# Side-chain substitutions in a nanobody directed at a bacterial PilZ domain protein

The site on this bacterial PilZ domain-containing protein posed a mixed chemical problem. An arginine-rich loop, with exposed backbone and nonpolar side chains, lay beside a helix bearing aliphatic, aromatic and charged groups. A nanobody had to cover the nonpolar surface while finding partners for the polar groups it shielded from water. All structures and binding effects described here were computed and would need to be confirmed by experiment.

Target sequence: MSNDNRRFTRIRFGVQAELTVNGEVYHVDQIINLSIGGCLLSLNEEFKTGSQCQVKIMMDPTNSELNIVIEGEIVRCEQRTVAVKFTAIDPDSLFHLRRVVLYNAPDTKLVEDEIQRHPGLV

Starting nanobody: DVQLQESGGGLVQAGGSLRLSCAASGSNSIILIMGWWRQAPGKEREFVARIFGGVIIALADSVKGRFTISIDSAENTLALQMNRLKPEDTAVYYCFALSPSDYWGQGTQVTVSS

Folding the sequences together gives this model.
Amino acid sequence: MSNDNRRFTRIRFGVQAELTVNGEVYHVDQIINLSIGGCLLSLNEEFKTGSQCQVKIMMDPTNSELNIVIEGEIVRCEQRTVAVKFTAIDPDSLFHLRRVVLYNAPDTKLVEDEIQRHPGLV
Amino acid sequence: DVQLQESGGGLVQAGGSLRLSCAASGSNSIILIMGWWRQAPGKEREFVARIFGGVIIALADSVKGRFTISIDSAENTLALQMNRLKPEDTAVYYCFALSPSDYWGQGTQVTVSS
Repeated sequence: MSNDNRRFTRIRFGVQAELTVNGEVYHVDQIINLSIGGCLLSLNEEFKTGSQCQVKIMMDPTNSELNIVIEGEIVRCEQRTVAVKFTAIDPDSLFHLRRVVLYNAPDTKLVEDEIQRHPGLV
Repeated sequence: DVQLQESGGGLVQAGGSLRLSCAASGSNSIILIMGWWRQAPGKEREFVARIFGGVIIALADSVKGRFTISIDSAENTLALQMNRLKPEDTAVYYCFALSPSDYWGQGTQVTVSS
């Protein structure tokens, strides 16, 4: 009855993200934590601390203009997790990142104060 | 685009339970954040619960231990199980989705009587 309508509509609850290190692209299993200053990724890989990287979060698979693209540095790798410190982000990606962080936090006033204290990563 | 429809609100006595549902529909979208916000009369809208990336749950301190949030991916629905309800939980409850725009439901009234 209603199931036929769902065949033409694709809603996915989750994350679709990539980590690029030394030109190689890795599929991220999960974003465990995300802030203005960094993220913790679920990924079964090991990288050297200090490696430069790029994190890409895809929010609409049909429109790459809606991606959040962030330059970063790998600061820790432990079993199944990779910690990334953000070092540079363009203004469009920063706008989207701020919205994600805003709605991800349980106290939006504290998040708004944090965003104001970190106006950019460059 | 994403469209959100809440259901399950109503009148309940203090100590009772309600289960809210939010059905999501629309075009090809990855919903990064799904959640519930509420607004009591004369107050600002406040956070209740959300799921990030389909798996990571956060709840407001005022509802921890009483409310549970979940997603049914097969039905494209978000649920909020509300137990041990208090009069201060009385509010309009709004379903929210981020993908990539902000999408809000029209809200469902929850009224908890003494």

Numbering is sequential along each chain and follows no antibody scheme. Residues belong to the binder unless identified as the target's. Each variant was built on the running best, initially the starting nanobody.

## 1. I33L

In CDR1, I33 rested against target V100, Y103 and N104 on the helix. The I33L variant's predicted binding underperformed the running best, and it was set aside. No reliable bound arrangement emerged. Because leucine matches isoleucine in size and is similarly nonpolar, side-chain shape probably mattered here.

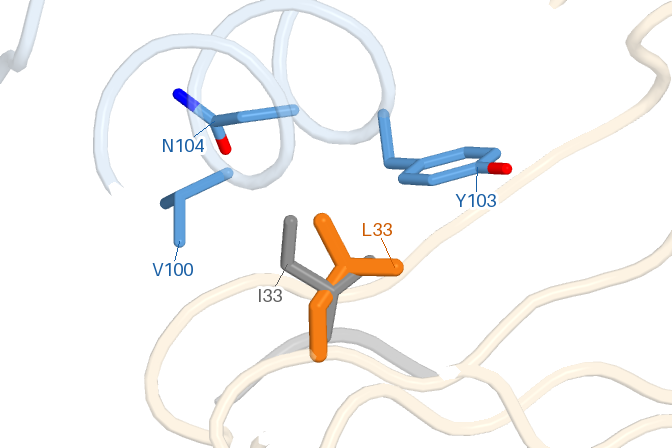
The I33L site, with the old side chain in gray, the new one in orange and target V100, Y103 and N104 in blue. Dashes in these pictures mark polar contacts in a single prediction; the text counts only contacts that most of the models share.

## 2. G54R

G54, in CDR2, only grazed target F13 and G14. The short version for G54R was likely much worse binding, so glycine stayed. The variant could not be placed on the target with certainty. A long, charged side chain may have lacked room beside target F13, or the turn may have needed glycine's backbone flexibility.

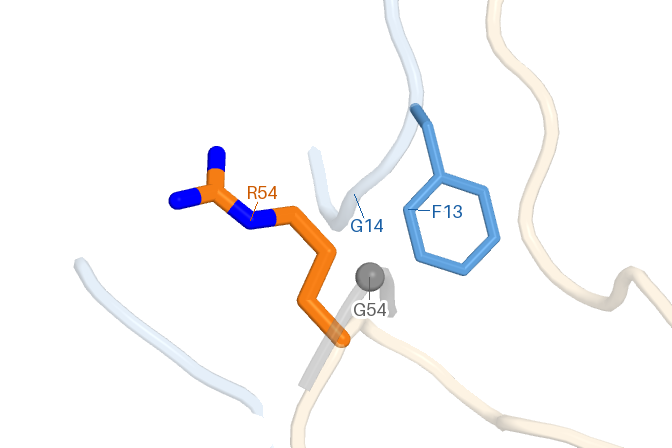
G54R beside target F13 and G14.

## 3. I31Y and I56N

I31 in CDR1 lay against target I11 and F13 and formed backbone hydrogen bonds with target R12 and G14, while I56 in CDR2 touched target I32. Engineered into the running best, I31Y and I56N tightened predicted binding, and both were carried forward.

Y31 kept the packing and the bond to target R12, though not that to target G14. N56 hydrogen-bonded to target D107 and the backbone of target I32. The binder shifted, bringing A23 onto target F8 and I30 onto target F13, and pairing the backbone of A24 with target T9, while S29 lost its bond to target R12. The larger ring and new polar contacts may both have helped, but their effects were not separated.

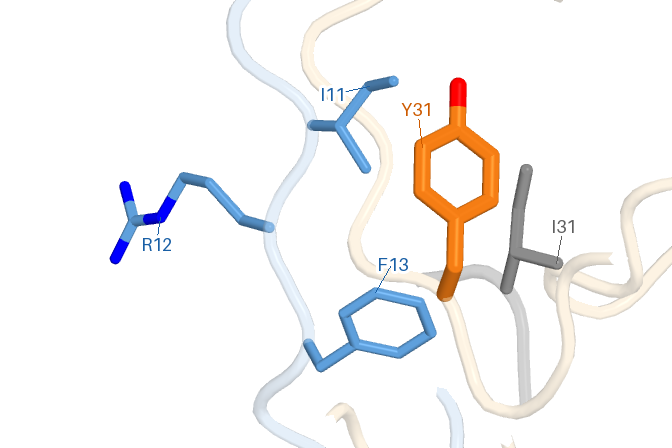
I31Y with target I11, R12 and F13.

## 4. L32V

L32, in CDR1, contacted target V15 and V100. The L32V substitution boosted predicted affinity and joined the running best. Valine kept both partners and added target M59. F52 gained contact with target V15 and V100, and N56 exchanged its bond to target D107 for one to the backbone of target I31. The shorter side chain plausibly let this nonpolar cluster close more snugly.

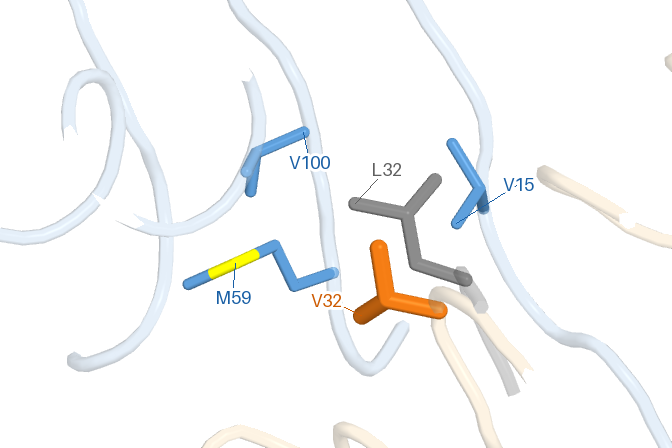
L32V among target V15, M59 and V100.

## 5. G26T, I33R and L59F

G26 in CDR1 and L59 in CDR2 lightly brushed target T9 and P106, respectively, whereas I33 sat on target V100, Y103 and N104. Together, G26T, I33R and L59F in the binder greatly weakened modelled binding and were dropped. The complex was too uncertain to assign contacts. Arginine in a largely nonpolar site was a likely cause, although the other substitutions may have contributed.

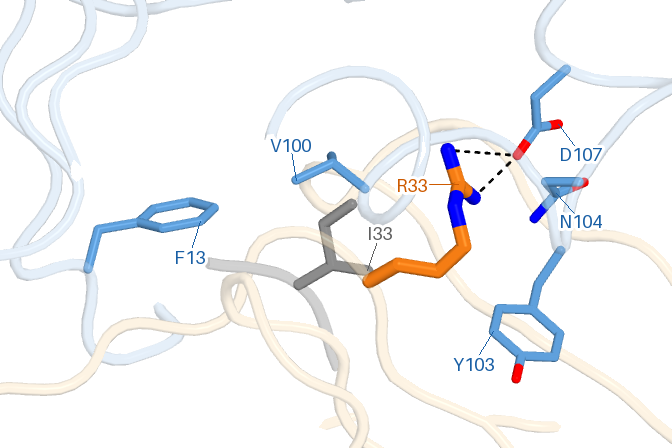
I33R with target F13, V100, Y103, N104 and D107.

## 6. Y31N and I33Y

In the running best, Y31 covered target I11 and F13 and paired with the backbone of target R12 and G14, while I33 met the target helix. Combining Y31N with I33Y was likely a large setback, and neither was kept. No dependable binding geometry was found. Asparagine may have covered too little of the loop, and tyrosine may have crowded the helix.

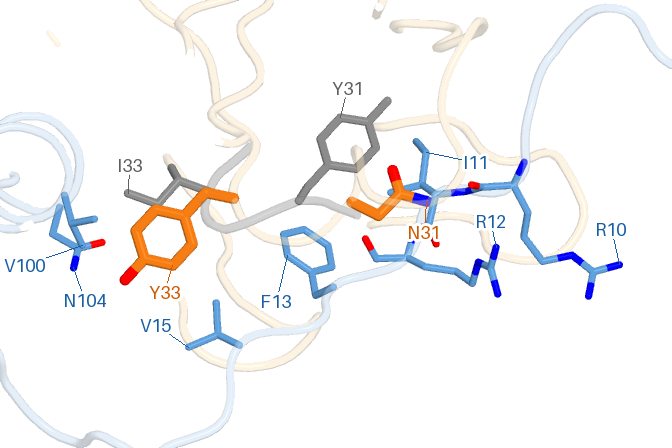
I33Y and Y31N laid onto the earlier design's pose, near target I11, F13, V100 and N104.

## 7. I33Q

I33Q alone placed a polar amide where isoleucine had touched target V100, Y103 and N104. The variant's computed binding fell far below that of the running best, so isoleucine remained. Q33 hydrogen-bonded to the backbone of target V100 but lost the original packing, and I51 and A58 parted from target F13 and P106, respectively. Hydrogen bonding apparently could not replace a fitted nonpolar surface.

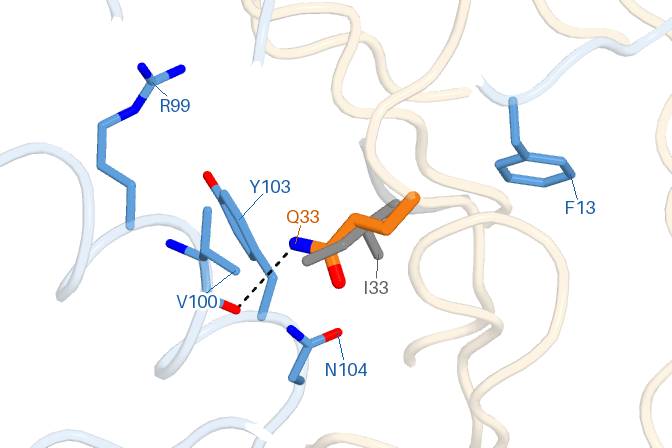
I33Q with target F13, R99, V100, Y103 and N104.

## 8. G26H

G26 made only glancing contact with target T9. In short, G26H likely left binding about the same, and it was not adopted. Histidine likewise scarcely reached target T9, suggesting that this peripheral position had room to spare. Framework N76 gained packing and a hydrogen bond at target F8, without evident benefit.

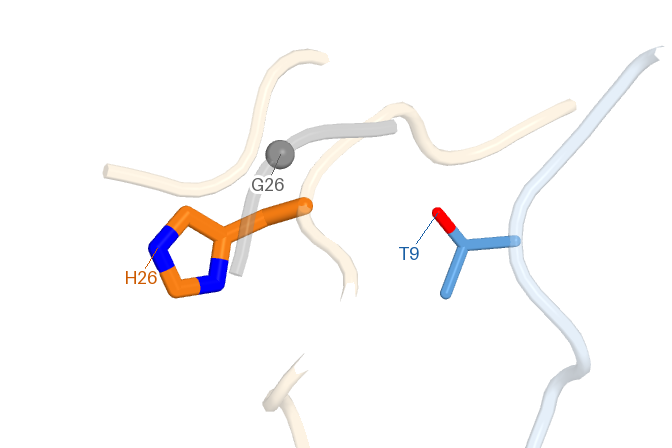
G26H next to target T9.

## 9. I30E, V32I and F96W

I30 lay on target F13 and G14, V32 on target V15, M59 and V100, and F96 of CDR3 on target Y103. Introduced into the running best, I30E, V32I and F96W sharply loosened predicted binding and were discarded. The variant had no well-defined placement. A carboxylate near target F13 and D60 could have been unfavorable, as could extra bulk at either of the other packed positions.

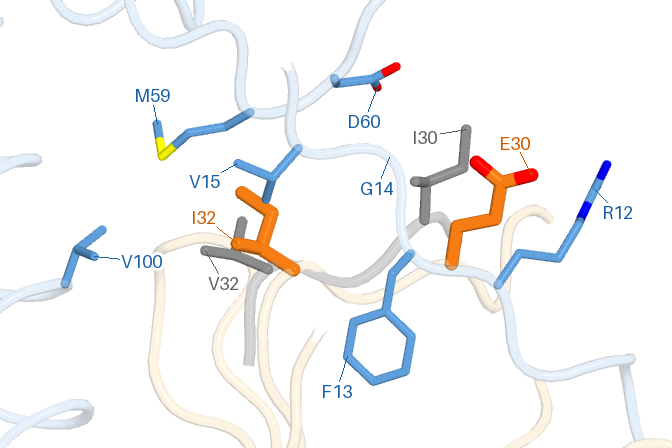
I30E and V32I superimposed on the earlier design's pose, with target F13, G14, V15, M59, D60 and V100.

## 10. N28W, S29Y and F52D

In CDR1, N28 had no persistent partner and S29 skimmed target R12, while F52 in CDR2 nestled against target V15, I31, V100 and N104. The N28W, S29Y and F52D substitutions severely compromised expected affinity and were not retained. New contacts could not be established. Replacing a well-packed ring with a charge was the most obvious liability, but the added CDR1 bulk could not be excluded.

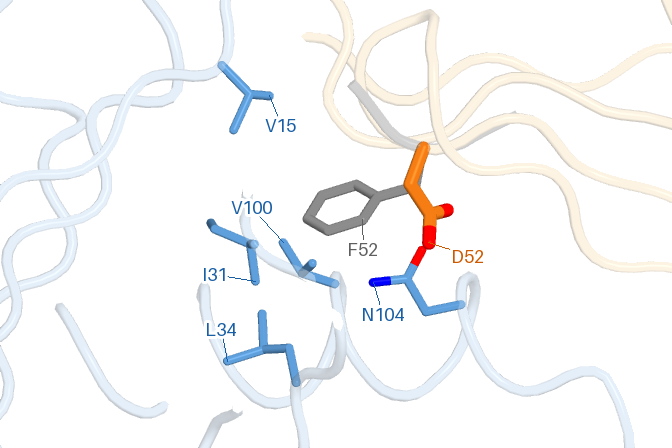
F52D laid onto the earlier design's pose, with target V15, I31, L34, V100 and N104.

## 11. S27Q and Y31R

S27 hardly touched target T9, whereas Y31 lay across target I11 and F13. The CDR1 pair S27Q and Y31R greatly weakened computed binding, leaving the running best unchanged. Q27 remained peripheral, and R31 kept the local packing and backbone bonds while also contacting target R12. However, the binder moved, separating A23, A24 and I30 from target F8, T9 and F13, respectively. A positive charge probably suited the arginine-rich loop poorly, though Y31R was not tested alone.

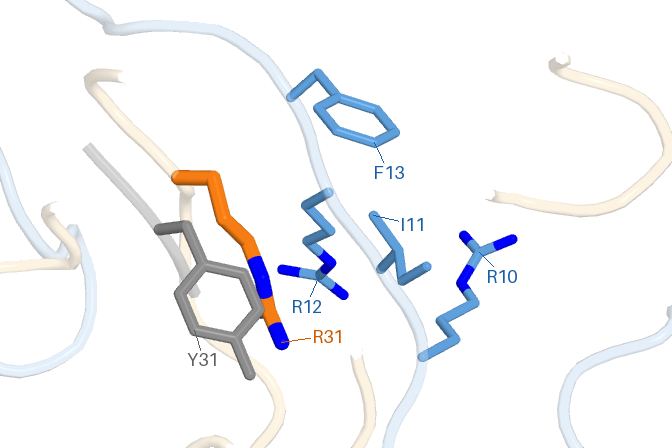
Y31R alongside target R10, I11, R12 and F13.

## 12. Y31I and D102R

Y31 engaged the target loop, while D102 in CDR3 formed a salt bridge with target R99 and a hydrogen bond with target Y103. Y31I with D102R was likely a major setback and was not carried forward.

R102 lost these polar interactions and put like charge beside target R99, despite a new hydrogen bond to the backbone of target H118. I31 preserved the local contacts, but the binder shifted, and A23 and A24 again left target F8 and T9. Both repulsion and loss of the tyrosine ring may have contributed.

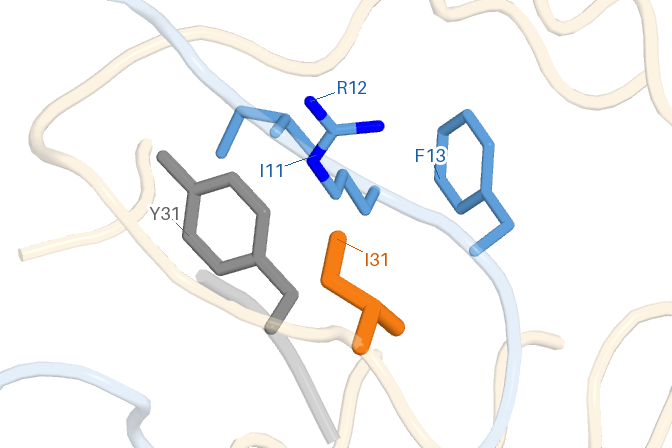
Y31I with target I11, R12 and F13.

## 13. S29D

S29 sat at the fringe of target R12. The S29D variant's predicted binding roughly paralleled the running best, which kept its serine. Aspartate stayed at the fringe and formed no salt bridge. Elsewhere, L98 gained contact with target R99 and I33 lost contact with target N104. A complementary charge presumably offered little while it remained surrounded by water.

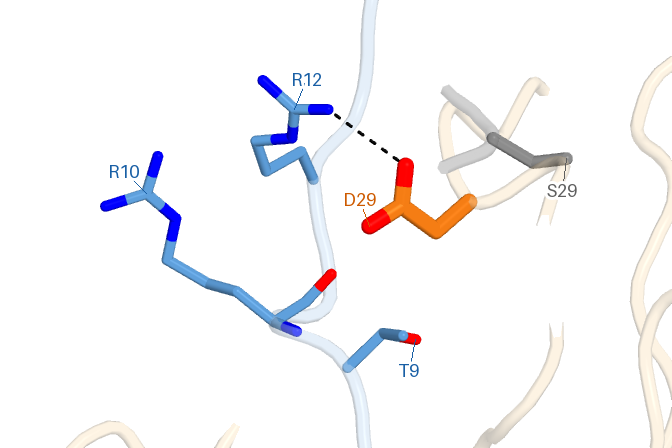
S29D near target T9, R10 and R12.

## 14. S27E and Y31D

S27 bordered target T9, and Y31 covered target I11 and F13. The short version for S27E with Y31D was likely worse binding, and both were dropped. E27 found no stable partner. D31 bonded to the backbone of target R12 and still touched target F13, but lost target I11 and the bond to target G14. Acidic groups near this basic loop seemingly did not compensate for reduced nonpolar coverage.

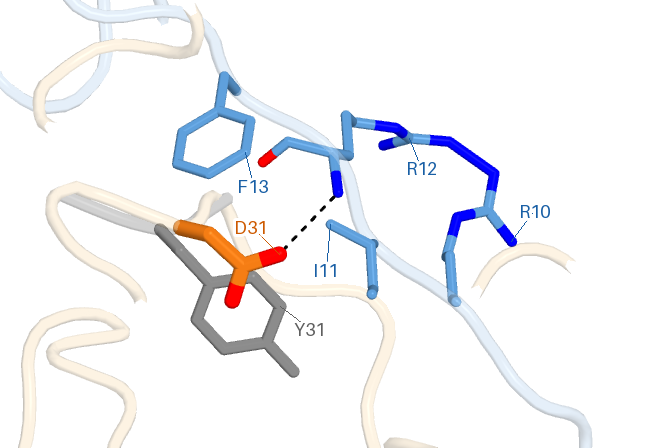
Y31D with target R10, I11, R12 and F13.

## 15. N28S, I30Y and P100G

N28 lacked a consistent contact, and I30 touched target F13 and G14. P100 in CDR3 leaned on target M59 and L66, with its backbone bonded to target R99. Built into the running best, N28S, I30Y and P100G tightened modelled binding, and all were kept.

Y30 spread across target R12, G14, D60 and P61, while S28 stayed marginal. G100 gave up proline's packing but retained the backbone bond. N76 gained hydrogen bonds to the backbone of target T9 and I11, and F52 left target V15. Tyrosine's broader footprint was a plausible source of the gain, although no substitution was isolated.

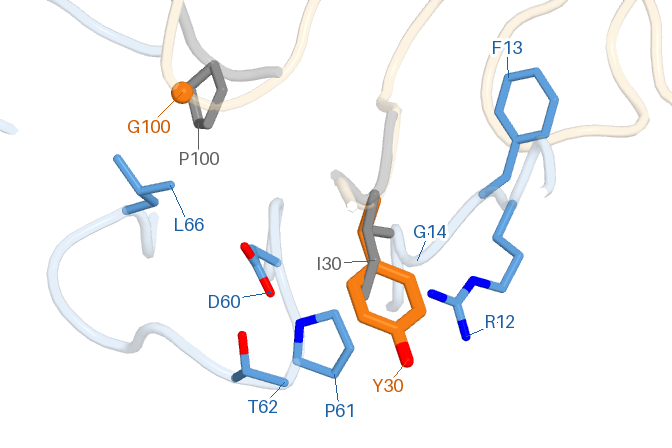
I30Y and P100G with target R12, F13, G14, D60, P61, T62 and L66.

## 16. V32L, S101Y and D102Y

V32 now contacted target M59 and V100. In CDR3, S101 grazed target R99, and D102 bonded to target R99 and Y103. The V32L, S101Y and D102Y substitutions heavily compromised predicted affinity and were rejected.

L32 added target V15, Y101 reached target L66, and Y102 lay against target R99 and Y103 without aspartate's polar bonds. R50 also lost a salt bridge to target D107. The added packing probably failed to offset the lost charge pairs, and leucine at position 32 had already compared unfavorably with valine.

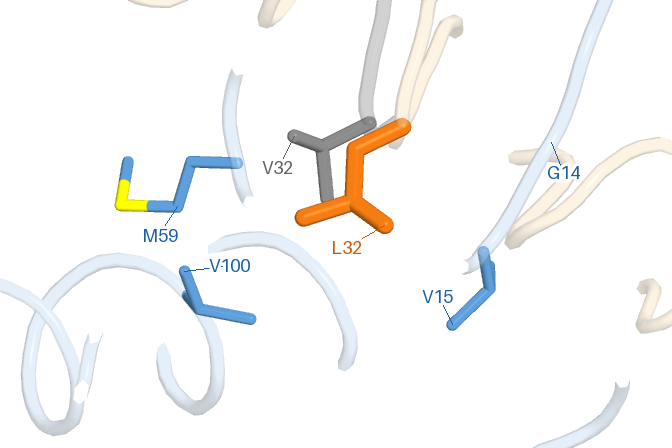
V32L with target G14, V15, M59 and V100.

## The resulting design and the target's preferences

Variant 15 was the best overall, with far better predicted binding than the start and a confidently modelled interface. It carried N28S, I30Y, I31Y, L32V, I56N and P100G.

Final sequence: DVQLQESGGGLVQAGGSLRLSCAASGSSSYYVIMGWWRQAPGKEREFVARIFGGVNIALADSVKGRFTISIDSAENTLALQMNRLKPEDTAVYYCFALSGSDYWGQGTQVTVSS

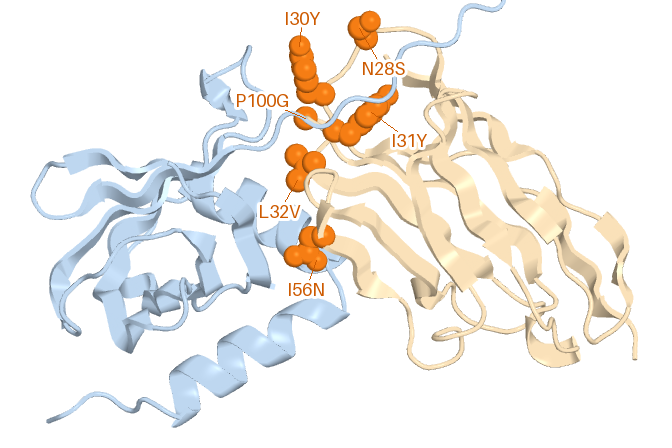
The whole final complex, with the target in pale blue, the binder in pale orange and side chains that differ from the start as orange spheres.

Along the target loop, the predictions favored backbone pairing through A24 and Y31, with Y31, M34, I51 and I71 gathered around target F13. Tyrosines at positions 30 and 31 supplied broad contact, although each arrived with other substitutions. Against the helix, the favored residues were compact, β-branched and nonpolar: valine at 32 and isoleucine at 33. Aromatic F52 packed nearby, and W37 and F96 met target Y103. Polar groups with specific partners completed the interface: D102 with target R99 and Y103, R50 with target N104 and D107, and N56 and N76 with the target backbone.

The predictions argued most directly against reshaping I33, making it polar, or placing arginine at 54. Combined variants also cautioned against charged or small polar residues at 31, an acid at 30 or 52, and removal of the acid at 102. Peripheral positions 26 and 29 tolerated histidine and aspartate, respectively, without predicted gain. Overall, the predictions favored a closely fitted nonpolar center bordered by backbone hydrogen bonds and well-placed charge pairs.